# Side-chain replacements in a nanobody against a UPF0033 domain

The surface covered by the binder consisted of a short loop and neighbouring helices on a UPF0033 domain-containing protein from Gammaproteobacteria. The binder was a nanobody (VHH) of 114 residues, numbered here sequentially rather than by an antibody scheme.

Target sequence: MTVEFSVDVELDATRLRCPMPLLKLKQQLNRMSVGQCIRVRATDKGSVRDFAAFLGQVGHRMLEQAEISDEFVFIIQKES

Starting nanobody: DVQLQESGGGLVQAGGSLRLSCAASGSIDDFFMMGWWRQAPGKEREFVARILQGGKPFLADSVKGRFTISIDSAENTLALQMNRLKPEDTAVYYCFAIDEYPYWGQGTQVTVSS

Co-folded model of the target and the binder:
Amino acid sequence: MTVEFSVDVELDATRLRCPMPLLKLKQQLNRMSVGQCIRVRATDKGSVRDFAAFLGQVGHRMLEQAEISDEFVFIIQKES
Amino acid sequence: DVQLQESGGGLVQAGGSLRLSCAASGSIDDFFMMGWWRQAPGKEREFVARILQGGKPFLADSVKGRFTISIDSAENTLALQMNRLKPEDTAVYYCFAIDEYPYWGQGTQVTVSS
């Protein structure tokens, strides 16, 4: 069974390197309401580590993380 | 407006140590993330380390176990302790920080001789 989430914001962070993907994610999350979901696309492998550390620190939830071809895709839900 | 200034670079023999500092004109407690990149002649910039405010550090595999990144709130500086330096560590080291904007320093040269 697949649970589908409404994705409220799309963020293209491809072709950016640390710290820019995380900065853009943080900026978008600050503009979102609790409960909203964002899909992030990135190409910098560092984003995997940076996003995980950031979300663990601030308490947002990683709903999905996948590597597709040359891209990393994240679905994140704002929780606080 | 925030300005970052690196210091502590220089020439050192292989196996030696250096400590880089990055001074910020505003409070470093306001930054969400700080870190270091480096660029050797003729190469692309290479990630070295980052630390989240109040969080755990992360270092690139090439320097893990040899370098340590830390924040000194009392001195209002970010530090990079570099031990067991190798000639391959020769580069200009750049400090970065982000809050709502990215900030970059001017760089400090580190040269490791054989």

On the target, loop residues R17, C18 and P19 led into a helical stretch bearing hydrophobic M20, L22 and L23 and polar K26, Q27 and N30. A second helical stretch presented R49, D50, A53, F54 and Q57. The nanobody's framework lay against the loop, CDR3 mainly against the first stretch, CDR2 against the second, and CDR1 between them.

All structures and binding effects described here were model predictions, and experiments might show otherwise. Each variant was made from, and compared with, the best design so far, called the current lead.

## CDR1, CDR3 and the CDR2 turn

Variant 1 was F32Q + I98V. In CDR1, F32 had rested on target L22, K26 and F54, while I98 in CDR3 had covered target P19 and L23. The variant was a poorer predicted binder and had no reliable pose. Both replacements removed hydrophobic surface from a greasy patch, and either could have been responsible.

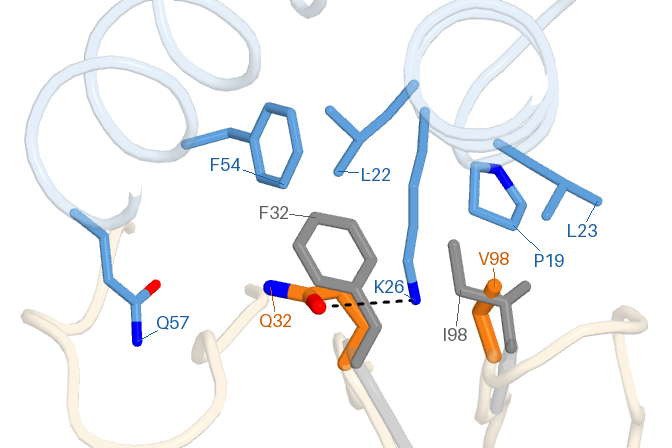
F32Q + I98V near target P19, L22, L23, K26 and F54, with old side chains in gray, new ones in orange and target residues in blue. Each close-up shows one of several predicted models, with close polar atoms joined by dashes; a bond that most other predictions lack is treated as absent in the text.

Y101S removed a CDR3 ring that had only grazed target L23. Predicted affinity was essentially unchanged. Serine remained just as peripheral, and although binder W104 lost its packing against target P19, the tyrosine appeared dispensable.

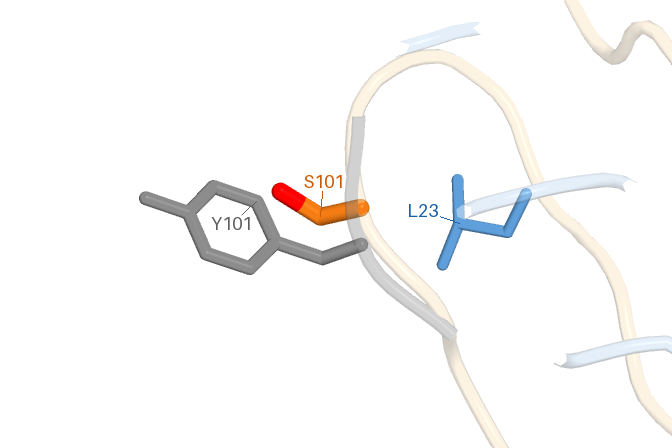
Y101S beside target L23.

G55H added a side chain in CDR2, where glycine had made marginal contact with target Q57. It was predicted to impair binding, and the complex could not be modelled with confidence. Glycine may have allowed a tight turn or close approach that histidine could not, although its sparse contacts did not establish this.

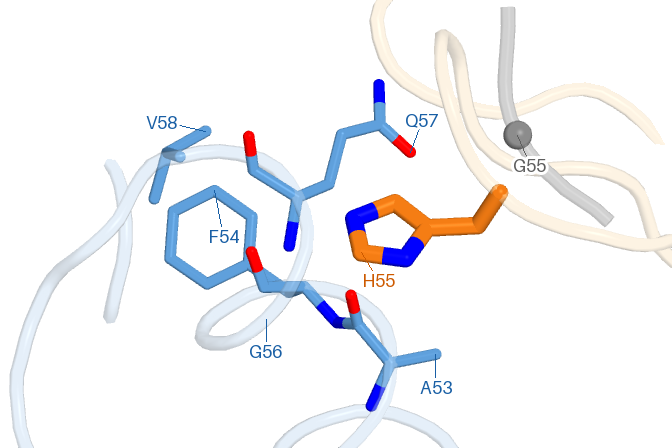
G55H laid onto the earlier pose, with target A53, F54, Q57 and V58.

Variant 4 combined G54L + F58Y + I98L. Binder G54 had skirted target Q57, F58 had leaned on target R49, and I98 had lain over target P19 and L23. The calculation disfavored the combination and gave no dependable pose. Leucine's different branching might have fitted position 98 less well, but the other replacements were equally possible causes.

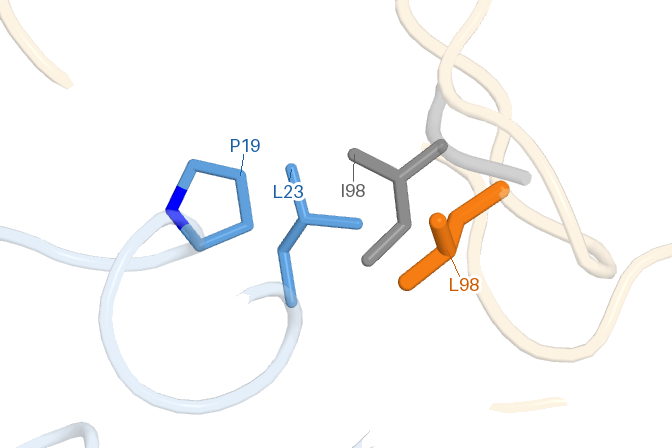
I98L with target P19 and L23.

In F32L + Q53S + P102L, the outgoing phenylalanine had contacted target L22, K26 and F54, the glutamine had formed a backbone hydrogen bond with target Q57, and the proline had touched target M20 and L23. The modelled interface was about as good as before. Binder L32 and S53 kept their predecessors' contacts, and L102 shifted to target P19. Binder W37 and W104 lost packing on target C18 and P19, respectively. Position 32 apparently did not require an aromatic ring.

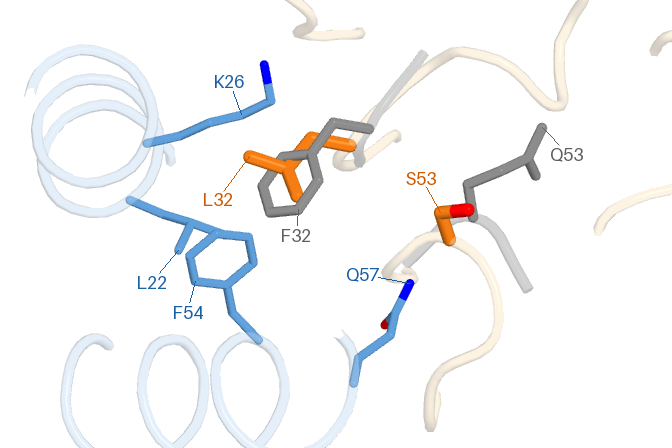
F32L and Q53S with target L22, K26, F54 and Q57.

Q53H + I98L altered the residue hydrogen-bonded to target Q57 and the isoleucine over target P19 and L23. Predicted affinity decreased, with no trustworthy pose to inspect. Every variant altering binder I98 had fared worse, suggesting a shape-sensitive site, though that position was never changed alone.

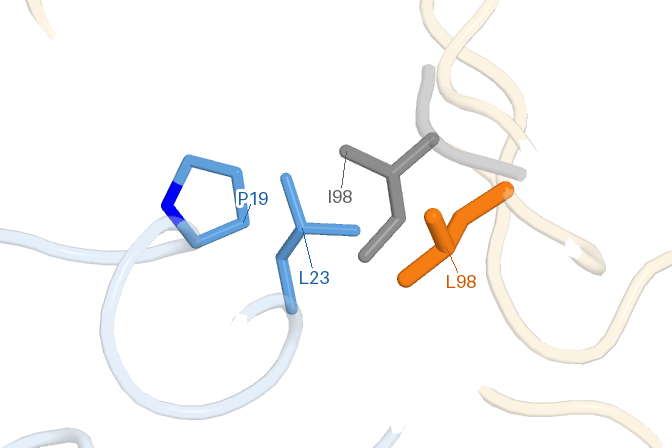
I98L against target P19 and L23.

## The CDR2 face and the CDR3 rim

R50Y replaced the binder arginine that had formed a salt bridge with target D50. The calculation had no clear preference between them. Tyrosine hydrogen-bonded to target D50 and packed against it and C18. Binder F58 gained contact with target A53, while W37 lost its hydrogen bond to the target C18 backbone. The new contacts plausibly offset the lost ones.

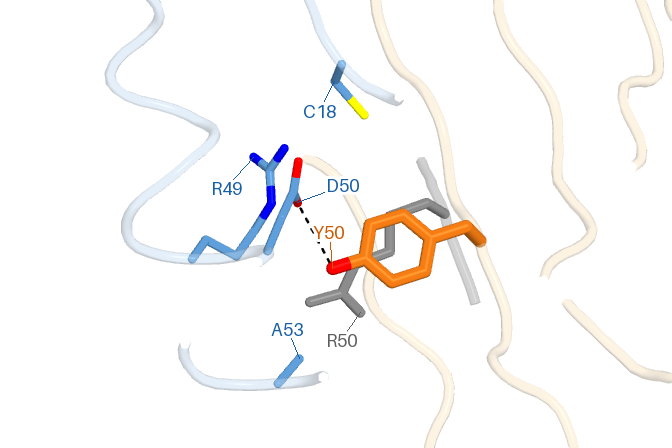
R50Y among target C18, R49, D50 and A53.

D99T changed a CDR3 aspartate that had only brushed target L23 and K26. The result was a poorer predicted binder whose placement was uncertain. Direct contacts did not explain this; threonine's branching close to the backbone may have disturbed the loop.

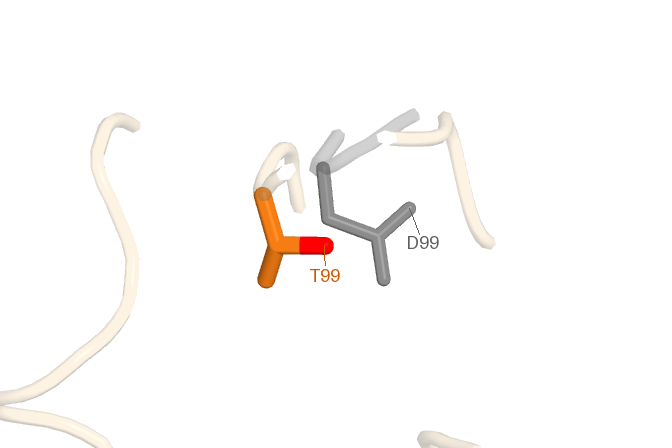
D99T, with no target residue near enough to be drawn.

F32Y + L52Y + F58Y introduced tyrosines where binder F32 had met target L22, K26 and F54, L52 had met target A53 and Q57, and F58 had met target R49. Predicted affinity fell sharply, and no convincing pose emerged. Burying hydroxyl groups without hydrogen-bond partners may have been costly, but no single tyrosine could be blamed.

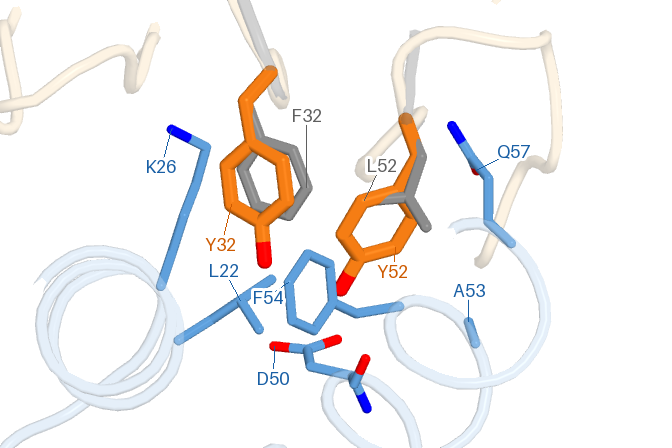
F32Y and L52Y laid onto the earlier pose, with target L22, K26, D50, A53, F54 and Q57.

G54N replaced the other CDR2 glycine at the fringe of target Q57. It made little difference to predicted binding. Asparagine stayed at the fringe, and binder Q53 exchanged its backbone hydrogen bond with target Q57 for a side-chain one. Binder R50 gained packing on target C18, while P102 lost target M20. Position 54 seemed to have room for a polar side chain.

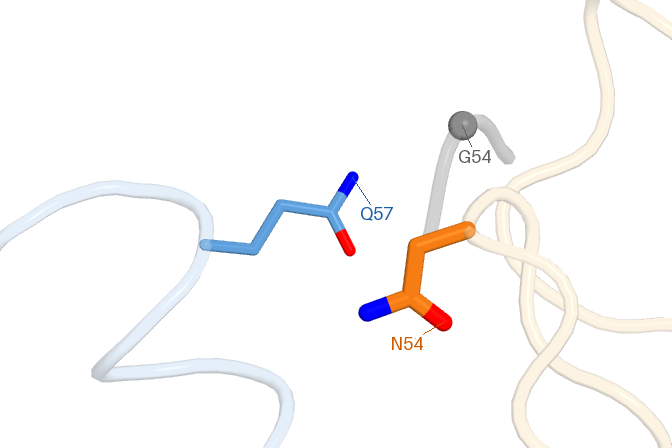
G54N next to target Q57.

F58R put a positive charge where the binder's phenylalanine had packed against target R49. This replacement was predicted to improve binding, and the variant became the current lead. Arginine retained that contact, reached target G46 and formed a salt bridge with target D50, while binder R50 gained packing on target C18. The likely advantage was a chain long enough to lie along target R49 and still deliver its charge to the aspartate.

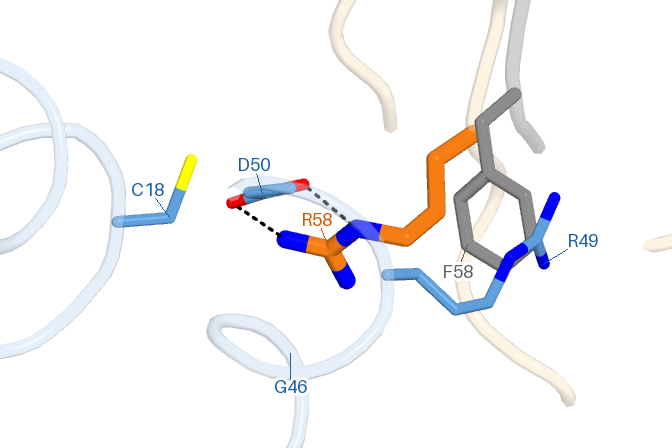
F58R with target C18, G46, R49 and D50.

Variant 12 carried R50L + G54I + R58T. Both binder arginines had paired with target D50, with R50 also touching target C18 and R58 touching target G46 and R49; binder G54 had grazed target Q57. The calculation strongly disfavored this variant and could not place it reliably. Leaving the aspartate without either charged partner was a probable cause, although the bulky isoleucine could have contributed.

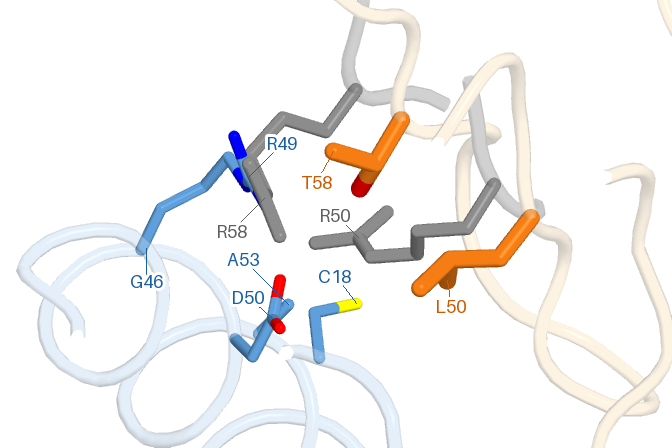
R58T and R50L around target C18, G46, R49, D50 and A53.

R58I + P102M exchanged the arginine that had spanned target G46, R49 and D50, and the proline that had touched target M20 and L23. The variant was a much poorer predicted binder, without a credible pose. Isoleucine could not supply a salt bridge, and leucine had been tolerated at position 102, so suspicion fell mainly on R58I.

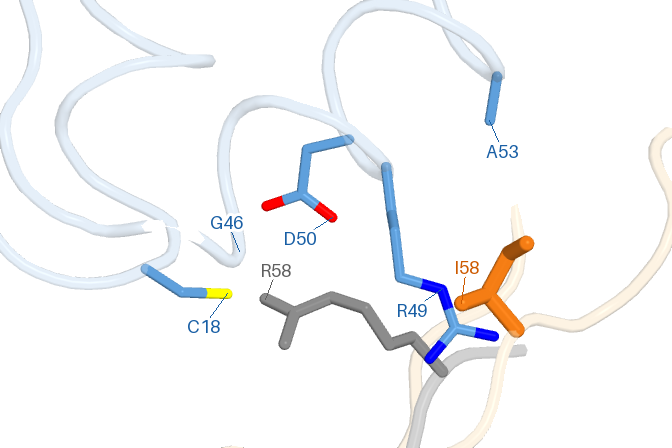
R58I with target C18, G46, R49, D50 and A53.

G54Q + K56G + D99N involved only peripheral contacts: binder G54 with target Q57, K56 with target A53 and Q57, and D99 with target L23. Predicted affinity stayed about level, and the lead was retained. Binder Q54 packed on target Q57, but Q53 lost its backbone hydrogen bond there. Binder G56 made no steady contact, and N99 remained marginal. Asparagine resembles aspartate in shape, which may explain why it was tolerated where threonine was not.

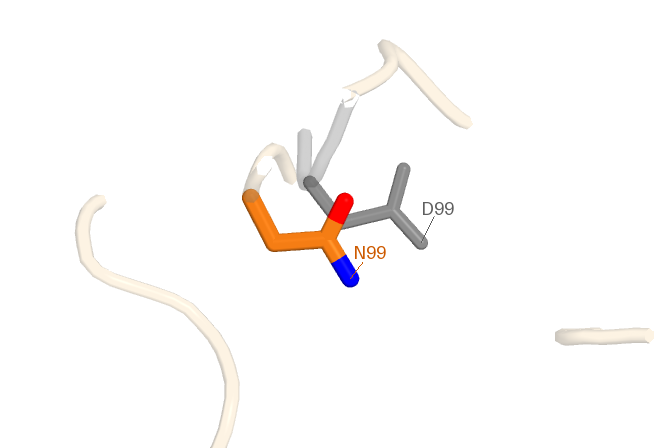
D99N, with no target residue within drawing range.

## The helical patch and its borders

Variant 15 was F32I + L52F + E100D. In the current lead, binder F32 had contacted target L22, K26 and F54, L52 had packed only on target A53, and E100 had made a backbone hydrogen bond with target Q27. The modelled interface improved, and this variant became the lead.

Binder F52 now spread over target L22, D50, A53, F54 and Q57, while I32 kept target K26 and F54. Binder D100 retained the bond to target Q27, adding a salt bridge with K26 and a hydrogen bond with N30. Elsewhere, binder F96 reached target C18, I98 reached target L22, and D99 made a backbone hydrogen bond with target K26. Fuller hydrophobic packing and a better-placed carboxylate may both have helped, but their contributions were not separated.

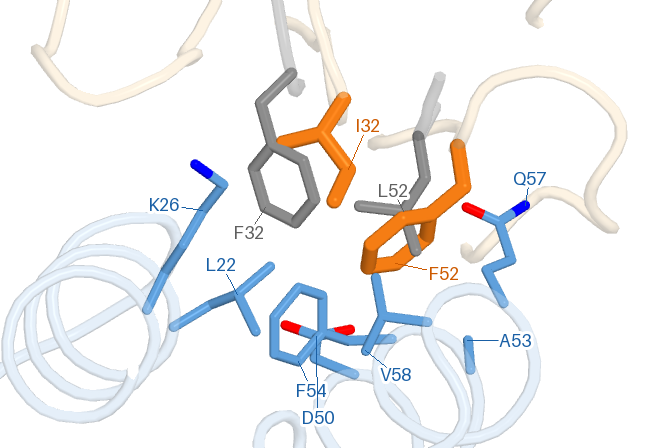
L52F and F32I with target L22, K26, D50, A53, F54 and Q57.

D100W + P102Y placed large rings in CDR3, where the aspartate had engaged target K26, Q27 and N30 and the proline had rested on target L23. The pair was predicted to impair binding severely, and no pose was reliable. Tryptophan could not pair with the lysine's charge, and either ring might have crowded the helix.

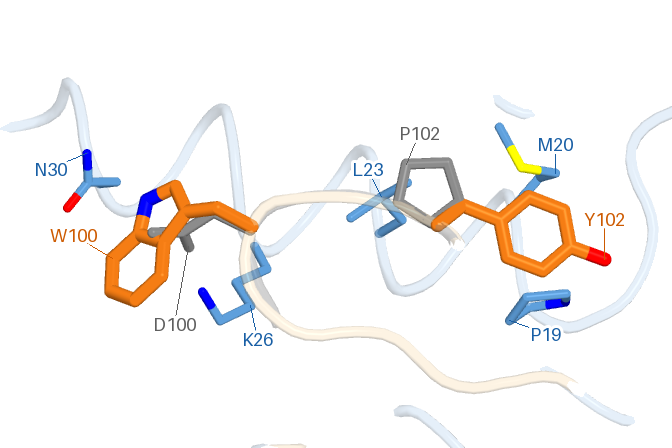
D100W + P102Y near target P19, M20, L23, K26 and N30.

Q53T + P57T returned to CDR2, where binder Q53 had made a backbone hydrogen bond with target Q57 and binder P57 had scarcely reached target R49. Predicted affinity increased, and both threonines were carried forward. Binder T53 hydrogen-bonded to target Q57, and T57 made a backbone hydrogen bond with target R49. Binder G54 gained a backbone bond with target Q57 and K56 packed on target A53, although F52 lost target Q57 and D99 lost its bond with target K26. Removing the proline may have let CDR2 settle against the helix, but neither replacement was tested alone.

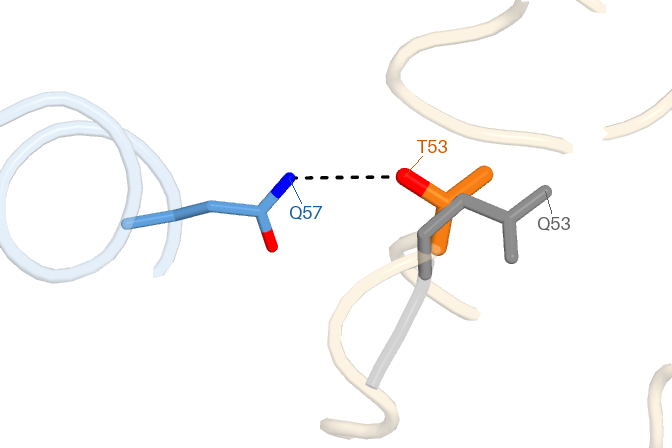
Q53T beside target Q57.

In R58N + F96L, the original arginine had contacted target G46, R49 and D50, and the CDR3 phenylalanine had covered target C18 and P19. The modelled interface deteriorated markedly, leaving no well-defined pose. Asparagine lacked arginine's reach and charge, and leucine offered less surface to the target loop, so either loss could have mattered.

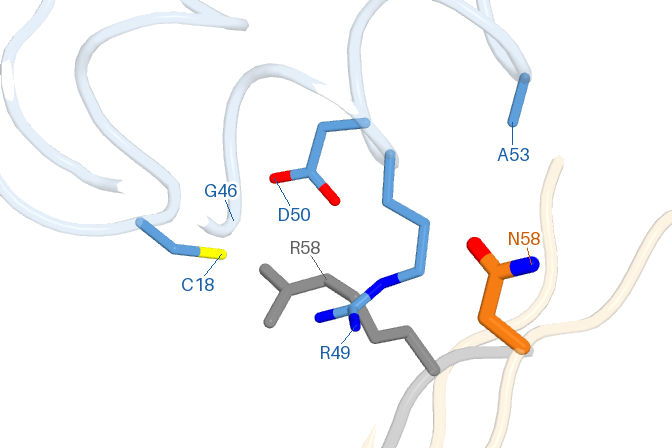
R58N with target C18, G46, R49, D50 and A53.

I32F + D100Y + Y101R replaced the isoleucine against target K26 and F54, the aspartate bonded to target K26, Q27 and N30, and the tyrosine at the edge of target L23. This was a far poorer predicted binder. Binder F32 touched target L22 and K26 but not F54, Y100 kept only the backbone bond with target Q27, and R101 stayed peripheral. Binder G54 and T57 lost their backbone bonds, and I98 lost target L22. Removing the acid while adding a positive charge near target K26 may have been unfavorable, though the restored phenylalanine might also have fitted poorly alongside binder F52.

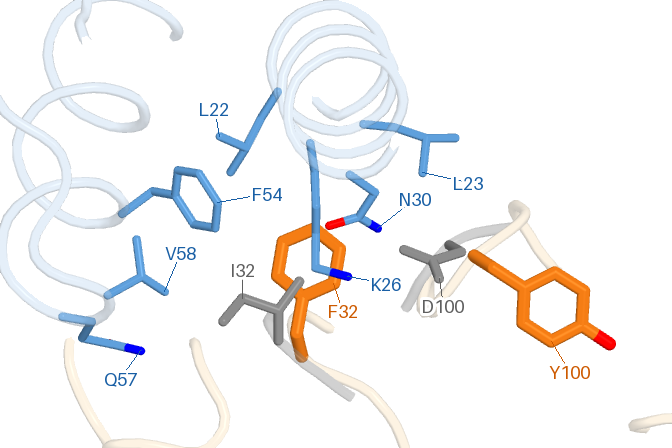
I32F and D100Y with target L22, L23, K26, N30 and F54.

## Requirements of the target surface

The best design overall was variant 17, which differed from the start by F32I + L52F + Q53T + P57T + F58R + E100D. It was a far better predicted binder than the starting nanobody, and its interface was modelled with confidence.

Final nanobody: DVQLQESGGGLVQAGGSLRLSCAASGSIDDFIMMGWWRQAPGKEREFVARIFTGGKTRLADSVKGRFTISIDSAENTLALQMNRLKPEDTAVYYCFAIDDYPYWGQGTQVTVSS

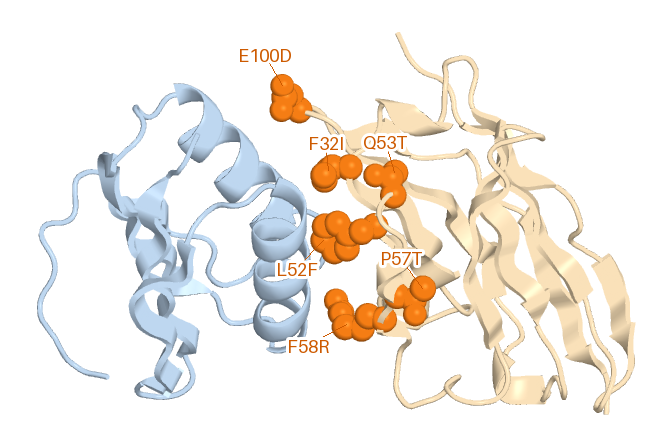
The final complex, with the target in pale blue, the binder in pale orange and side chains that differ from the start as orange spheres.

The predictions favored a hydrophobic core with matched charges on either side. Binder I32, M33, F52 and I98 together covered target P19, L22, L23, A53 and F54. The target loop was held by binder F96 and framework residues W37, R45, F47 and W104, the latter group never being varied.

Target D50 called for long side chains able to bond with it. Arginine at binder position 58 was the only gain traced to a single replacement, while position 50 accepted arginine or tyrosine. Across the interface, the calculations favored designs with a short acid at binder position 100, facing target K26 and N30. Threonines at binder positions 53 and 57 suited the edge formed by target Q57 and R49. Binder K64 remained close to the like-charged target R49, an untested possible liability.

The predictions argued against histidine at binder position 55 and threonine at 99, despite the slight contacts there. With less certainty, because other replacements accompanied them, they also disfavored losing R58 or I98, polar groups at 32 or 52, bulky aliphatic chains at 54, and aromatic rings at 100.